Substitutions in a minibinder against a YwqK family antitoxin

The target was a YwqK family antitoxin from a Flavobacteriales toxin-antitoxin system, possibly just one domain of the protein. The starting site combined a hydrophobic stretch near its N-terminus with a face of strands bordered by charged loops. All structures and binding effects here, however plausible, were computed predictions rather than measurements.

Target sequence: MSYSYHSYHKVITAFIFLAWGVFHFVIKEDNKFEYNNGQKKRSGSVKENKNNGIWTWYYDNGVKNMEGNFINGKREGKWITWDTVGNKIIECEYINDQLNGEYILWNSNKEITQKMIYKNDYPI

Starting binder, 63 residues: MPDLSPPEALDAFHREAQAYLAGDTDATLDDLIERYGPIDYDPDDAPVIRAIIDLLKVLRAAQ

The predicted pose of the binder on its target:
């Protein structure tokens, strides 16, 4: 019996949390820098008009939504996504904006529920 | 469609993603990735939106 049904459900759950964070908390409000309650949406540095160094995105309750590193505006290294209560839900790796390395899904019990390996945006 | 501005495309992406999760659309994961992945989103928003596109690719690979 394949585990594909259970893996699909867990990926869908992670998608719901990530999409919720993007549309409900980060993009939907008028102010691009702060939520209506004054909480900052994101924090990080810019070099030559490109994201550079560690960047963090937040939910409106101040909990981290996503965090990772940029080099010359390209995602590089480990990137983490959390749910609204601070549980890690996604951990992945990029090289030059492409998935490269492990892509890991977590449940609310801090357990890995799925792991995939990528090379240059292709699963292997 | 190339005639949507990035803010309009983001609104459409949000609605289509919700419809996909609810089973209320004929759109496939490939359709969502192809429509919304290439868009030149506002740099302040693009990294989070690209993370959603990458998750769709992971979901497609898991099927």
């Amino acid at each position: 019996m394949s585990y594909s049904y259970h893996s699909y459900h867990k990926v869908i759950t992670a998608f719901i949390f990530l999409a919720w964070g993007v549309f409900h908390f980060v993009i939907k409000e008028d102010n691009k820098f702060e939520y209506n309650n004054g909480q900052k949406k994101r924090s990080g540095s810019v070099k030559e008009n490109k994201n550079n160094g560690i960047w963090t995105w937040y939910y409106d309750n101040g909990v981290k939504n996503m965090e990772g590193n940029f080099i010359n505006g390209k995602r590089e290294g480990k990137w983490i996504t959390w749910d609204t209560v601070g549980n890690k839900i996604i951990e992945c790796e990029y090289i030059n904006d492409q998935l490269n390395g492990e892509y890991i899904l977590w449940n609310s019990n801090k357990e890995i529920t799925q792991k995939m390996i990528y090379k240059n945006d292709y699963p292997i | 469609m190339p005639d949507l501005s990035p803010p309009e495309a983001l609104d459409a992406f949000h609605r289509e993603a919700q419809a996909y999760l609810a089973g209320d659309t004929d759109a496939t994961l490939d359709d969502l990735i192809e429509r919304y992945g290439p868009i030149d989103y506002d740099p302040d928003d693009a990294p989070v939106i690209r993370a959603i596109i990458d998750l769709l690719k992971v979901l497609r690979a898991a099927q």

Each candidate was made from, and compared with, the best design so far, called the template. Substitutions were always in the binder and were carried forward only where stated.

Candidate 1. Valine 48 to isoleucine and isoleucine 52 to methionine both lay in helix 3. Val48 had touched target Val22, Trp57 and Met66, and Ile52 had touched target Phe15, Leu18 and Val22. Predicted binding was weaker. Ile48 kept only Met66, Met52 had no steady partner, and binder Leu21, Leu59 and Gln63 also lost contacts. The pair probably fitted the target's hydrophobic stretch less well.

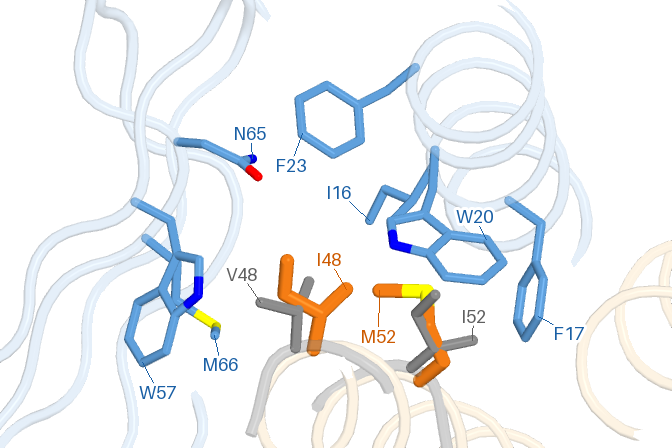
Valine 48 to isoleucine and isoleucine 52 to methionine near target Phe23, Trp57 and Met66, with old side chains gray, new ones orange and target residues blue. Each close-up shows one of several predicted models, with close polar atoms joined by dashes; the discussion ignores those that don't recur across predictions.

Candidate 2. Leucine 21 to proline changed a helix 1 residue resting on target Ile12, Phe15 and Ile16. Glutamine 63 to glutamate changed the C-terminal residue, which had hydrogen-bonded to target Tyr8. The pair was expected to reduce affinity greatly, and the binder could not be placed reliably. Proline may have distorted the helix.

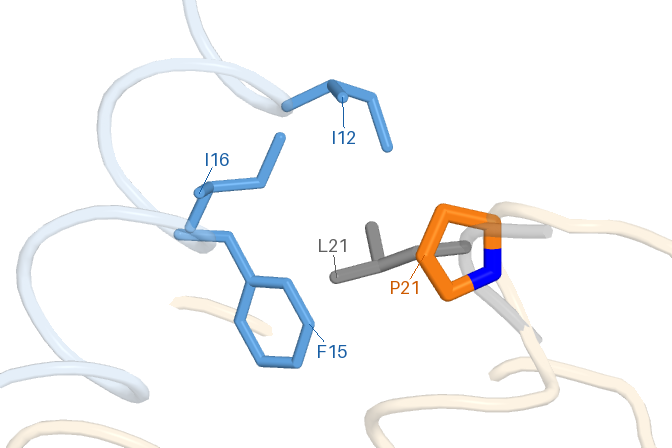
Leucine 21 to proline, overlaid on the template's pose, with target Ile12, Phe15 and Ile16.

Candidate 3. In helix 3, proline 47 to arginine was paired with leucine 56 to phenylalanine. Pro47 had lain against target Trp57 and Phe70, and Leu56 against target Phe15. Predicted binding was far weaker, with no dependable pose. A long, charged side chain may have suited the aromatic patch less than proline's compact ring.

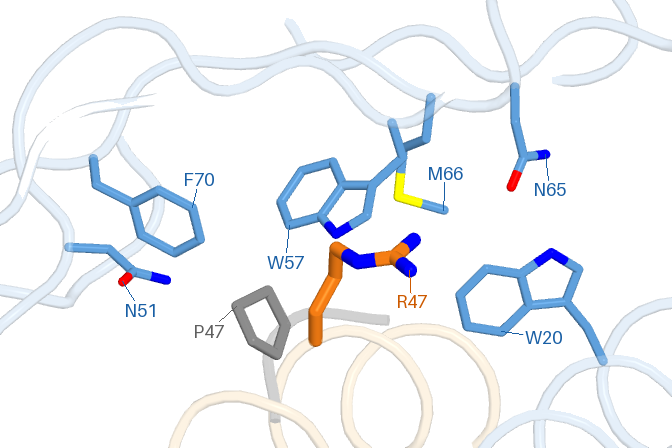
Proline 47 to arginine near target Trp57, Met66 and Phe70.

Candidate 4. Leucine 10 to methionine, in helix 1, accompanied aspartate 54 to tryptophan, in helix 3. Leu10 had touched target Phe23 and Ile27. Asp54 had formed a salt bridge with target Arg75 and a hydrogen bond with Tyr94. These substitutions were predicted to weaken binding sharply and left the placement uncertain. Tryptophan's bulk and lack of charge were plausible causes.

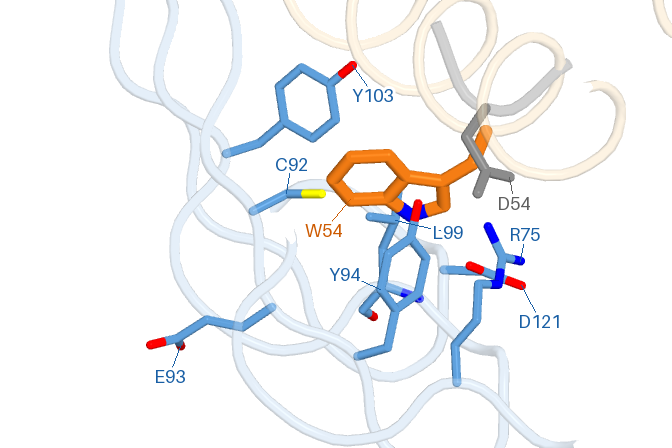
Aspartate 54 to tryptophan, overlaid on the template's pose, with target Arg75, Tyr94 and Leu99.

Candidate 5. Leucine 10 to phenylalanine and phenylalanine 13 to asparagine altered helix 1, where both old residues met target Phe23 and Leu10 also reached Ile27. A large reduction in affinity was expected, and no credible pose emerged. Polar Asn13 may have removed hydrophobic support for the helix, though its effect was not isolated.

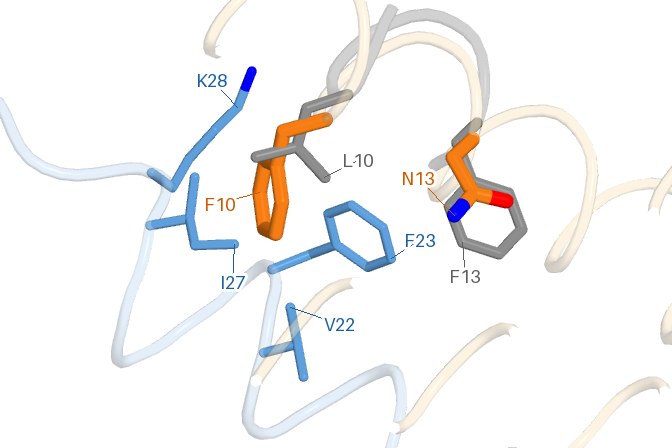
Leucine 10 to phenylalanine and phenylalanine 13 to asparagine, overlaid on the template's pose, with target Phe23 and Ile27.

Candidate 6. Leucine 55 to methionine came with glutamine 63 to leucine. Leu55, in helix 3, had nestled among target Phe15, Leu18, Ile90 and Tyr103, while Gln63 had bonded to target Tyr8. Predicted binding was much weaker and the arrangement unresolved. Methionine may have filled the pocket less snugly, and leucine's side chain could not hydrogen-bond.

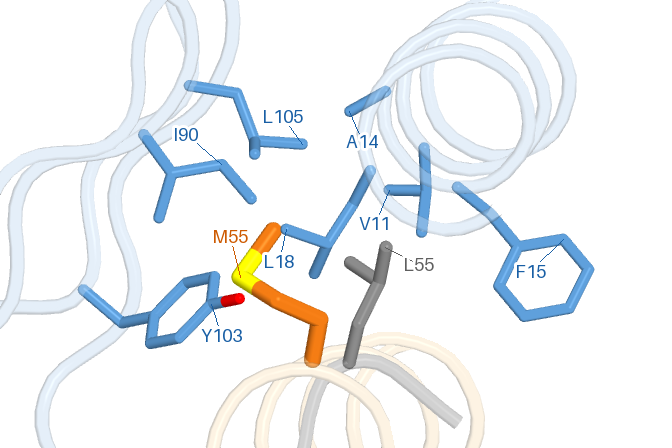
Leucine 55 to methionine, overlaid on the template's pose, with target Phe15, Leu18, Ile90 and Tyr103.

Candidate 7. Alanine 9 to arginine changed a helix 1 position with no steady target partner, and alanine 51 to glycine removed a helix 3 methyl group touching target Met66. Together they were predicted to weaken binding greatly. No trustworthy pose remained, and the old contacts did little to explain why.

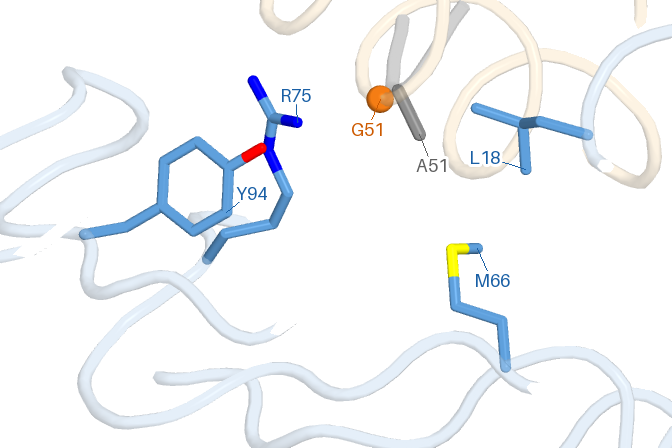
Alanine 51 to glycine, overlaid on the template's pose, with target Leu18, Met66 and Arg75.

Candidate 8. Leucine 10 to phenylalanine was combined with isoleucine 39 to aspartate. Leu10 had touched target Phe23 and Ile27, whereas Ile39, in a loop, had no steady target contact. The pair was expected to enhance affinity greatly, and this became the template. The pose shifted: helix 1 lost contacts with target Phe15 and Phe23, Phe10 settled on target Thr81 and Ile90, and binder Pro7 met target Tyr59 and Asn65. Binder Glu8 came near the like-charged target Asp60, and Asp39 made no lasting contact. The aromatic ring probably suited the strand face, but Phe10 had also appeared in candidate 5, so it could not take sole credit.

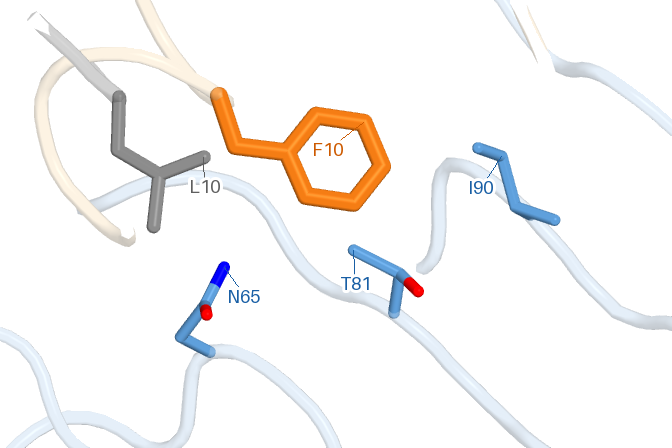
Leucine 10 to phenylalanine, with the old binder overlaid on the new pose, near target Asn65, Thr81 and Ile90.

Candidate 9. Arginine 50 to leucine and alanine 61 to leucine both fell in helix 3. Arg50 had lain against target Arg75 despite their like charges, and Ala61 against target Met116. Predicted binding was weaker. Leu50 still touched Arg75, Leu61 added target Pro123, and binder Pro47 gained target Trp79, but binder Val58 lost target Tyr118. The bulkier Leu61 may have displaced the helix end.

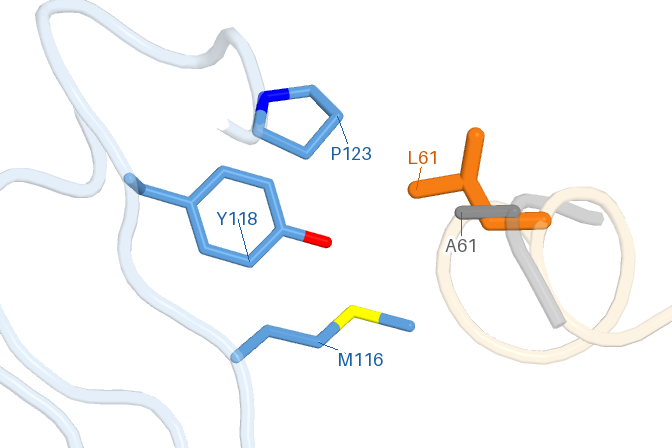
Alanine 61 to leucine near target Met116, Tyr118 and Pro123.

Candidate 10. Aspartate 11 to methionine changed a helix 1 residue touching target Tyr59 and Thr84. Aspartate 45 to phenylalanine changed a loop residue that had formed a salt bridge with target Arg42 and a hydrogen bond with Trp57. Affinity was expected to be greatly reduced, and the binder found no reliable position. Phenylalanine's inability to make either bond probably contributed.

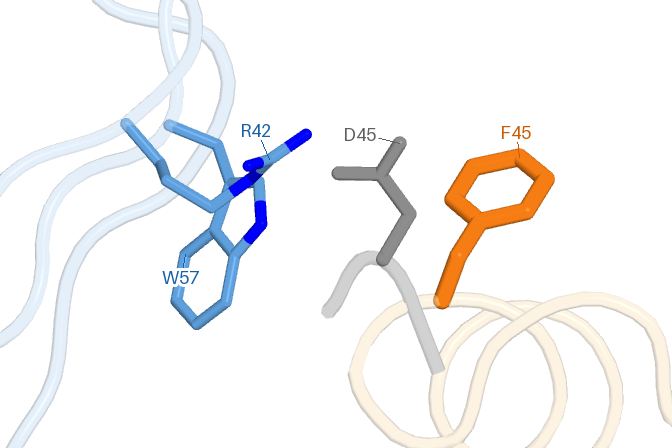
Aspartate 45 to phenylalanine, overlaid on the template's pose, with target Arg42 and Trp57.

Candidate 11. Serine 5 to threonine, in the N-terminal loop, was joined by alanine 62 to phenylalanine, in helix 3. Ser5 had grazed target Tyr35, and Ala62 had brushed target Gln114 and Met116. Predicted binding was far weaker. Thr5 now rested on Tyr35 and Phe62 on Gln114, so the contacts did not explain the decline.

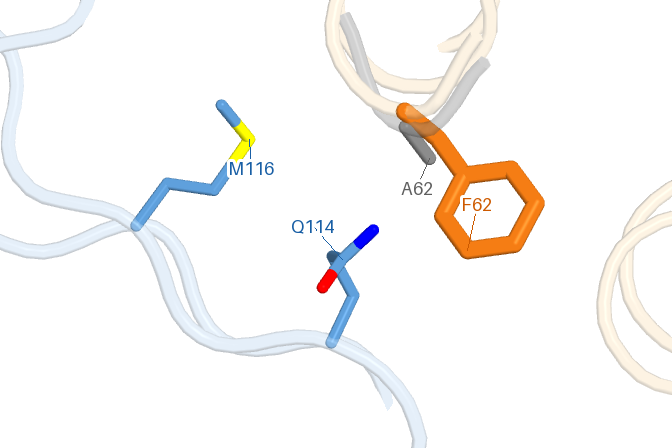
Alanine 62 to phenylalanine near target Gln114 and Met116.

Candidate 12. Serine 5 to alanine and aspartate 45 to glutamate altered loop residues, the first skimming target Tyr35 and the second bonded to target Arg42 and Trp57. They were predicted to weaken binding substantially. Ala5 still skimmed Tyr35, but Glu45 only grazed Arg42, and binder Asp44 lost its backbone hydrogen bond with Trp57. Since the charge was preserved, side-chain length probably mattered at position 45.

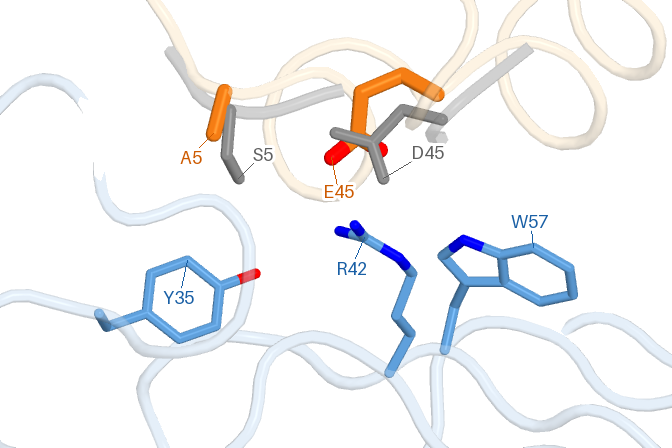
Aspartate 45 to glutamate and serine 5 to alanine near target Tyr35, Arg42 and Trp57.

Candidate 13. In helix 3, valine 48 to asparagine came with arginine 50 to histidine. Val48 had touched target Trp57 and Met66, and Arg50 had adjoined target Arg75. A steep reduction in affinity was expected. Asn48 hydrogen-bonded to target Asn65 and His50 to Arg75, but binder Asp45 lost its salt bridge, and binder Pro47 traded target Phe70 for Trp79. The new bonds apparently did not repay the lost charge pairing and hydrophobic contact.

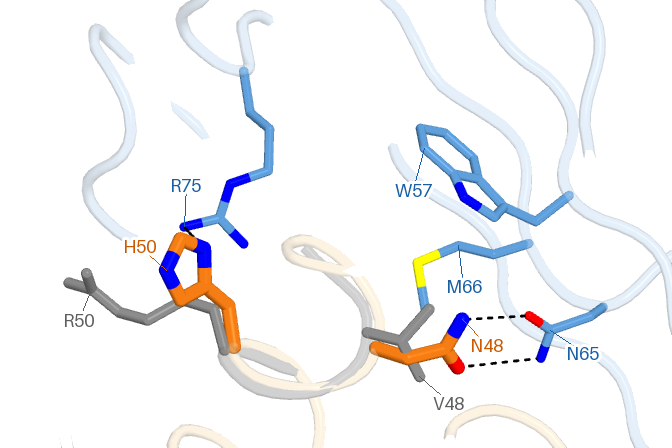
Valine 48 to asparagine and arginine 50 to histidine, with the old binder overlaid on the new pose, near target Trp57, Asn65 and Arg75.

Candidate 14. Aspartate 44 to methionine was paired with valine 48 to isoleucine. Asp44, in the loop, had made a salt bridge with target Arg42 and a backbone hydrogen bond with Trp57, while Val48 had touched target Trp57 and Met66. Predicted binding was much weaker, with no convincing placement. Removing the negative charge beside Arg42 was the likelier cause.

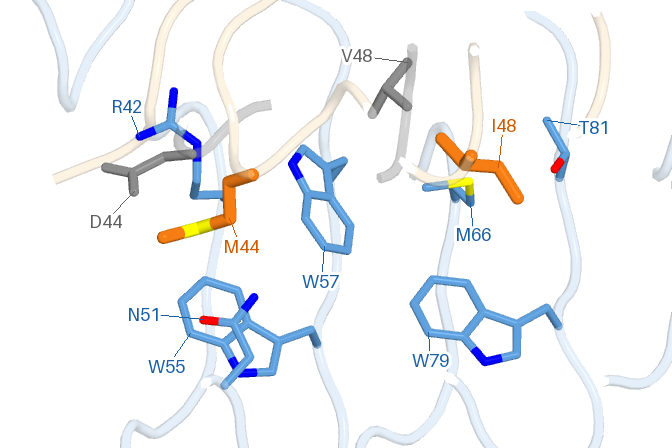
Valine 48 to isoleucine and aspartate 44 to methionine, overlaid on the template's pose, with target Arg42, Trp57 and Met66.

Candidate 15. Valine 48 to isoleucine and alanine 51 to glycine lay a turn apart in helix 3. Val48 had touched target Trp57 and Met66, and Ala51 had grazed target Met66 and Arg75. The pair was predicted to strengthen binding, and this became the template. Ile48 rested on Trp57, Gly51 brushed Met66, and binder Phe10 and Pro47 gained target Met66 and Trp79, respectively. Glycine may have made room for the larger isoleucine. Each substitution had fared poorly with other partners, so the benefit seemed to depend on context.

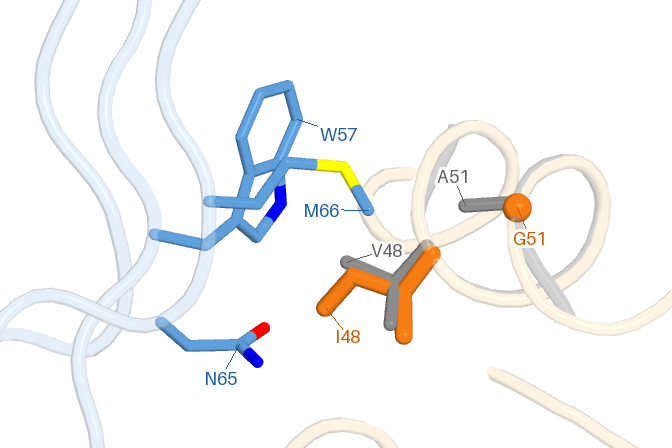
Valine 48 to isoleucine and alanine 51 to glycine near target Trp57, Asn65 and Met66.

Candidate 16. Aspartate 45 to arginine and proline 47 to methionine flanked the start of helix 3. Asp45 had bonded to target Arg42 and Trp57, and Pro47 had sat among target Trp57, Phe70 and Trp79. These substitutions were expected to reduce affinity severely, and the pose became uncertain. Arg45 probably repelled Arg42, while methionine lacked proline's rigid shape.

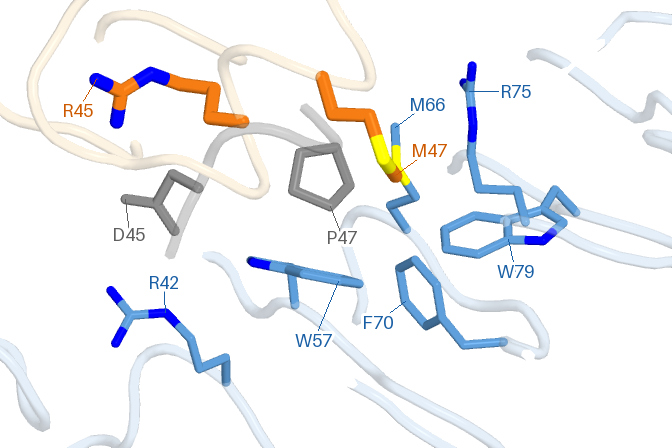
Proline 47 to methionine and aspartate 45 to arginine, overlaid on the template's pose, with target Arg42, Trp57, Phe70 and Trp79.

Candidate 17. Proline 7 to glutamate and glutamine 18 to methionine both lay in helix 1. Pro7 had touched target Tyr59 and Asn65, and Gln18 had hydrogen-bonded to target Thr113 and the Trp106 backbone. Predicted binding was far weaker. Glu7 added a hydrogen bond to target Tyr35, but Met18 made only nonbonded contact with target Leu105, Asn107 and Thr113. Binder Leu21, Asp42 and Asp44 also lost interactions. Without glutamine's amide, the binder may have been less well anchored.

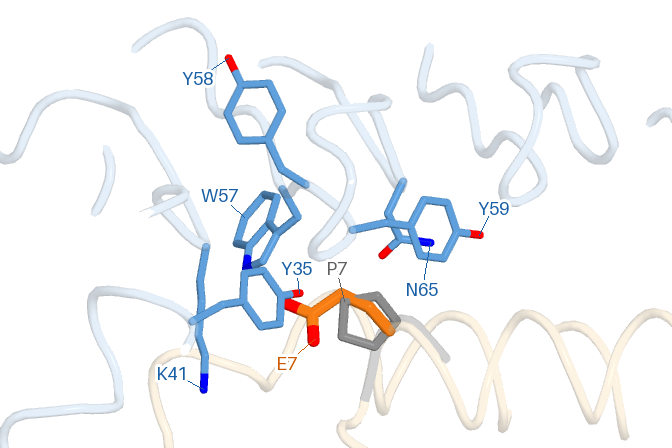
Proline 7 to glutamate near target Tyr35, Tyr59 and Asn65.

Candidate 18. Leucine 21 to phenylalanine changed a helix 1 residue touching target Gln114, and isoleucine 48 to arginine changed a helix 3 residue touching target Trp57. The pair was predicted to weaken binding greatly and yielded no dependable pose. Arginine was probably too long and too polar for its hydrophobic surroundings.

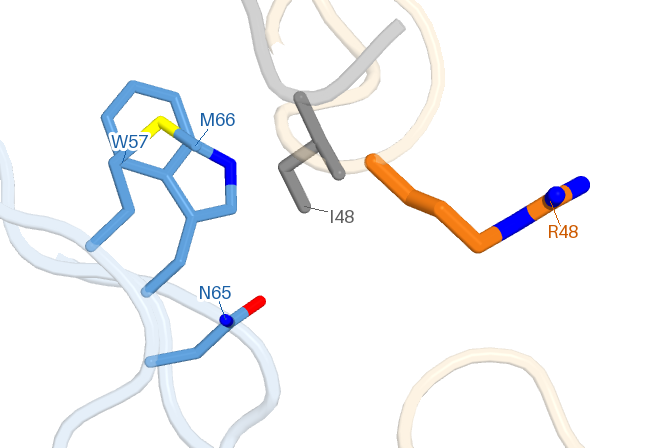
Isoleucine 48 to arginine near target Trp57, Asn65 and Met66.

Candidate 19. Glutamine 18 to glutamate accompanied aspartate 44 to asparagine. Gln18 had bonded to target Thr113 and the Trp106 backbone, and Asp44 had formed salt bridges with target Lys32 and Arg42. Affinity was expected to be much reduced. Glu18 bonded to target Ser108 instead, Asn44 kept its backbone bond with target Trp57 but lost the salt bridges, and binder Leu21 left target Gln114. Similar shapes apparently could not replace a hydrogen-bond donor at 18 and a negative charge at 44.

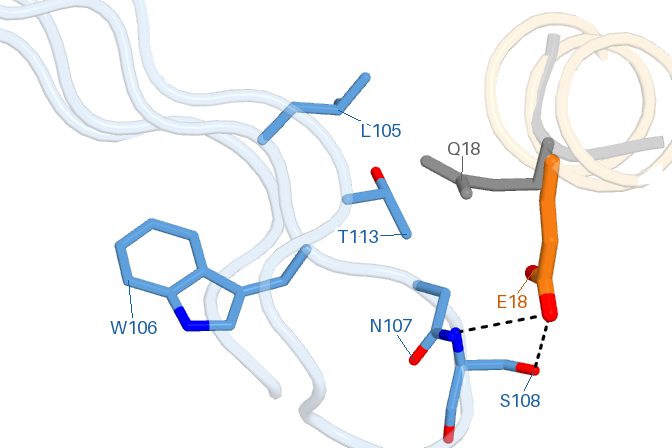
Glutamine 18 to glutamate near target Trp106, Asn107, Ser108 and Thr113.

The best design overall was candidate 15, carrying Phe10, Asp39, Ile48 and Gly51. Its predicted binding was far stronger than the starting binder's, and its interface was modelled with confidence.

Final sequence: MPDLSPPEAFDAFHREAQAYLAGDTDATLDDLIERYGPDDYDPDDAPIIRGIIDLLKVLRAAQ

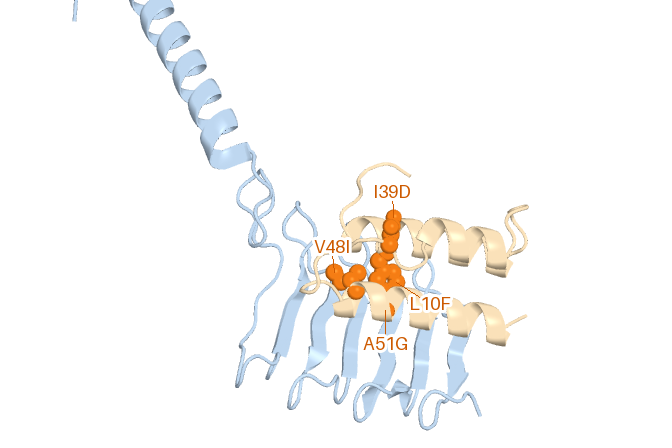
The whole final complex, with the target pale blue, the binder pale orange and side chains that differ from the start as orange spheres.

The predictions favored a binder lying across the target's strands, although paired substitutions left each position's share uncertain. Hydrophobic contact came from aromatic Phe10 on target Met66, Thr81 and Ile90, compact Pro47 on target Trp57, Phe70 and Trp79, and Ile48 on Trp57, with Gly51 beside it. Binder Leu55 and Val58 extended this contact to target Leu105, Tyr103 and Met116.

The favored polar anchors were short acidic side chains at binder positions 42, 44 and 45 facing target Arg42, an aspartate at 54 for target Arg75 and Tyr94, and a glutamine at 18 for target Thr113 and the Trp106 backbone. The predictions argued against neutralizing the acids at 44 and 45, lengthening or reversing the one at 45, replacing Pro47 or Gln18, placing polar side chains at 48, or adding bulk at 61 and 62.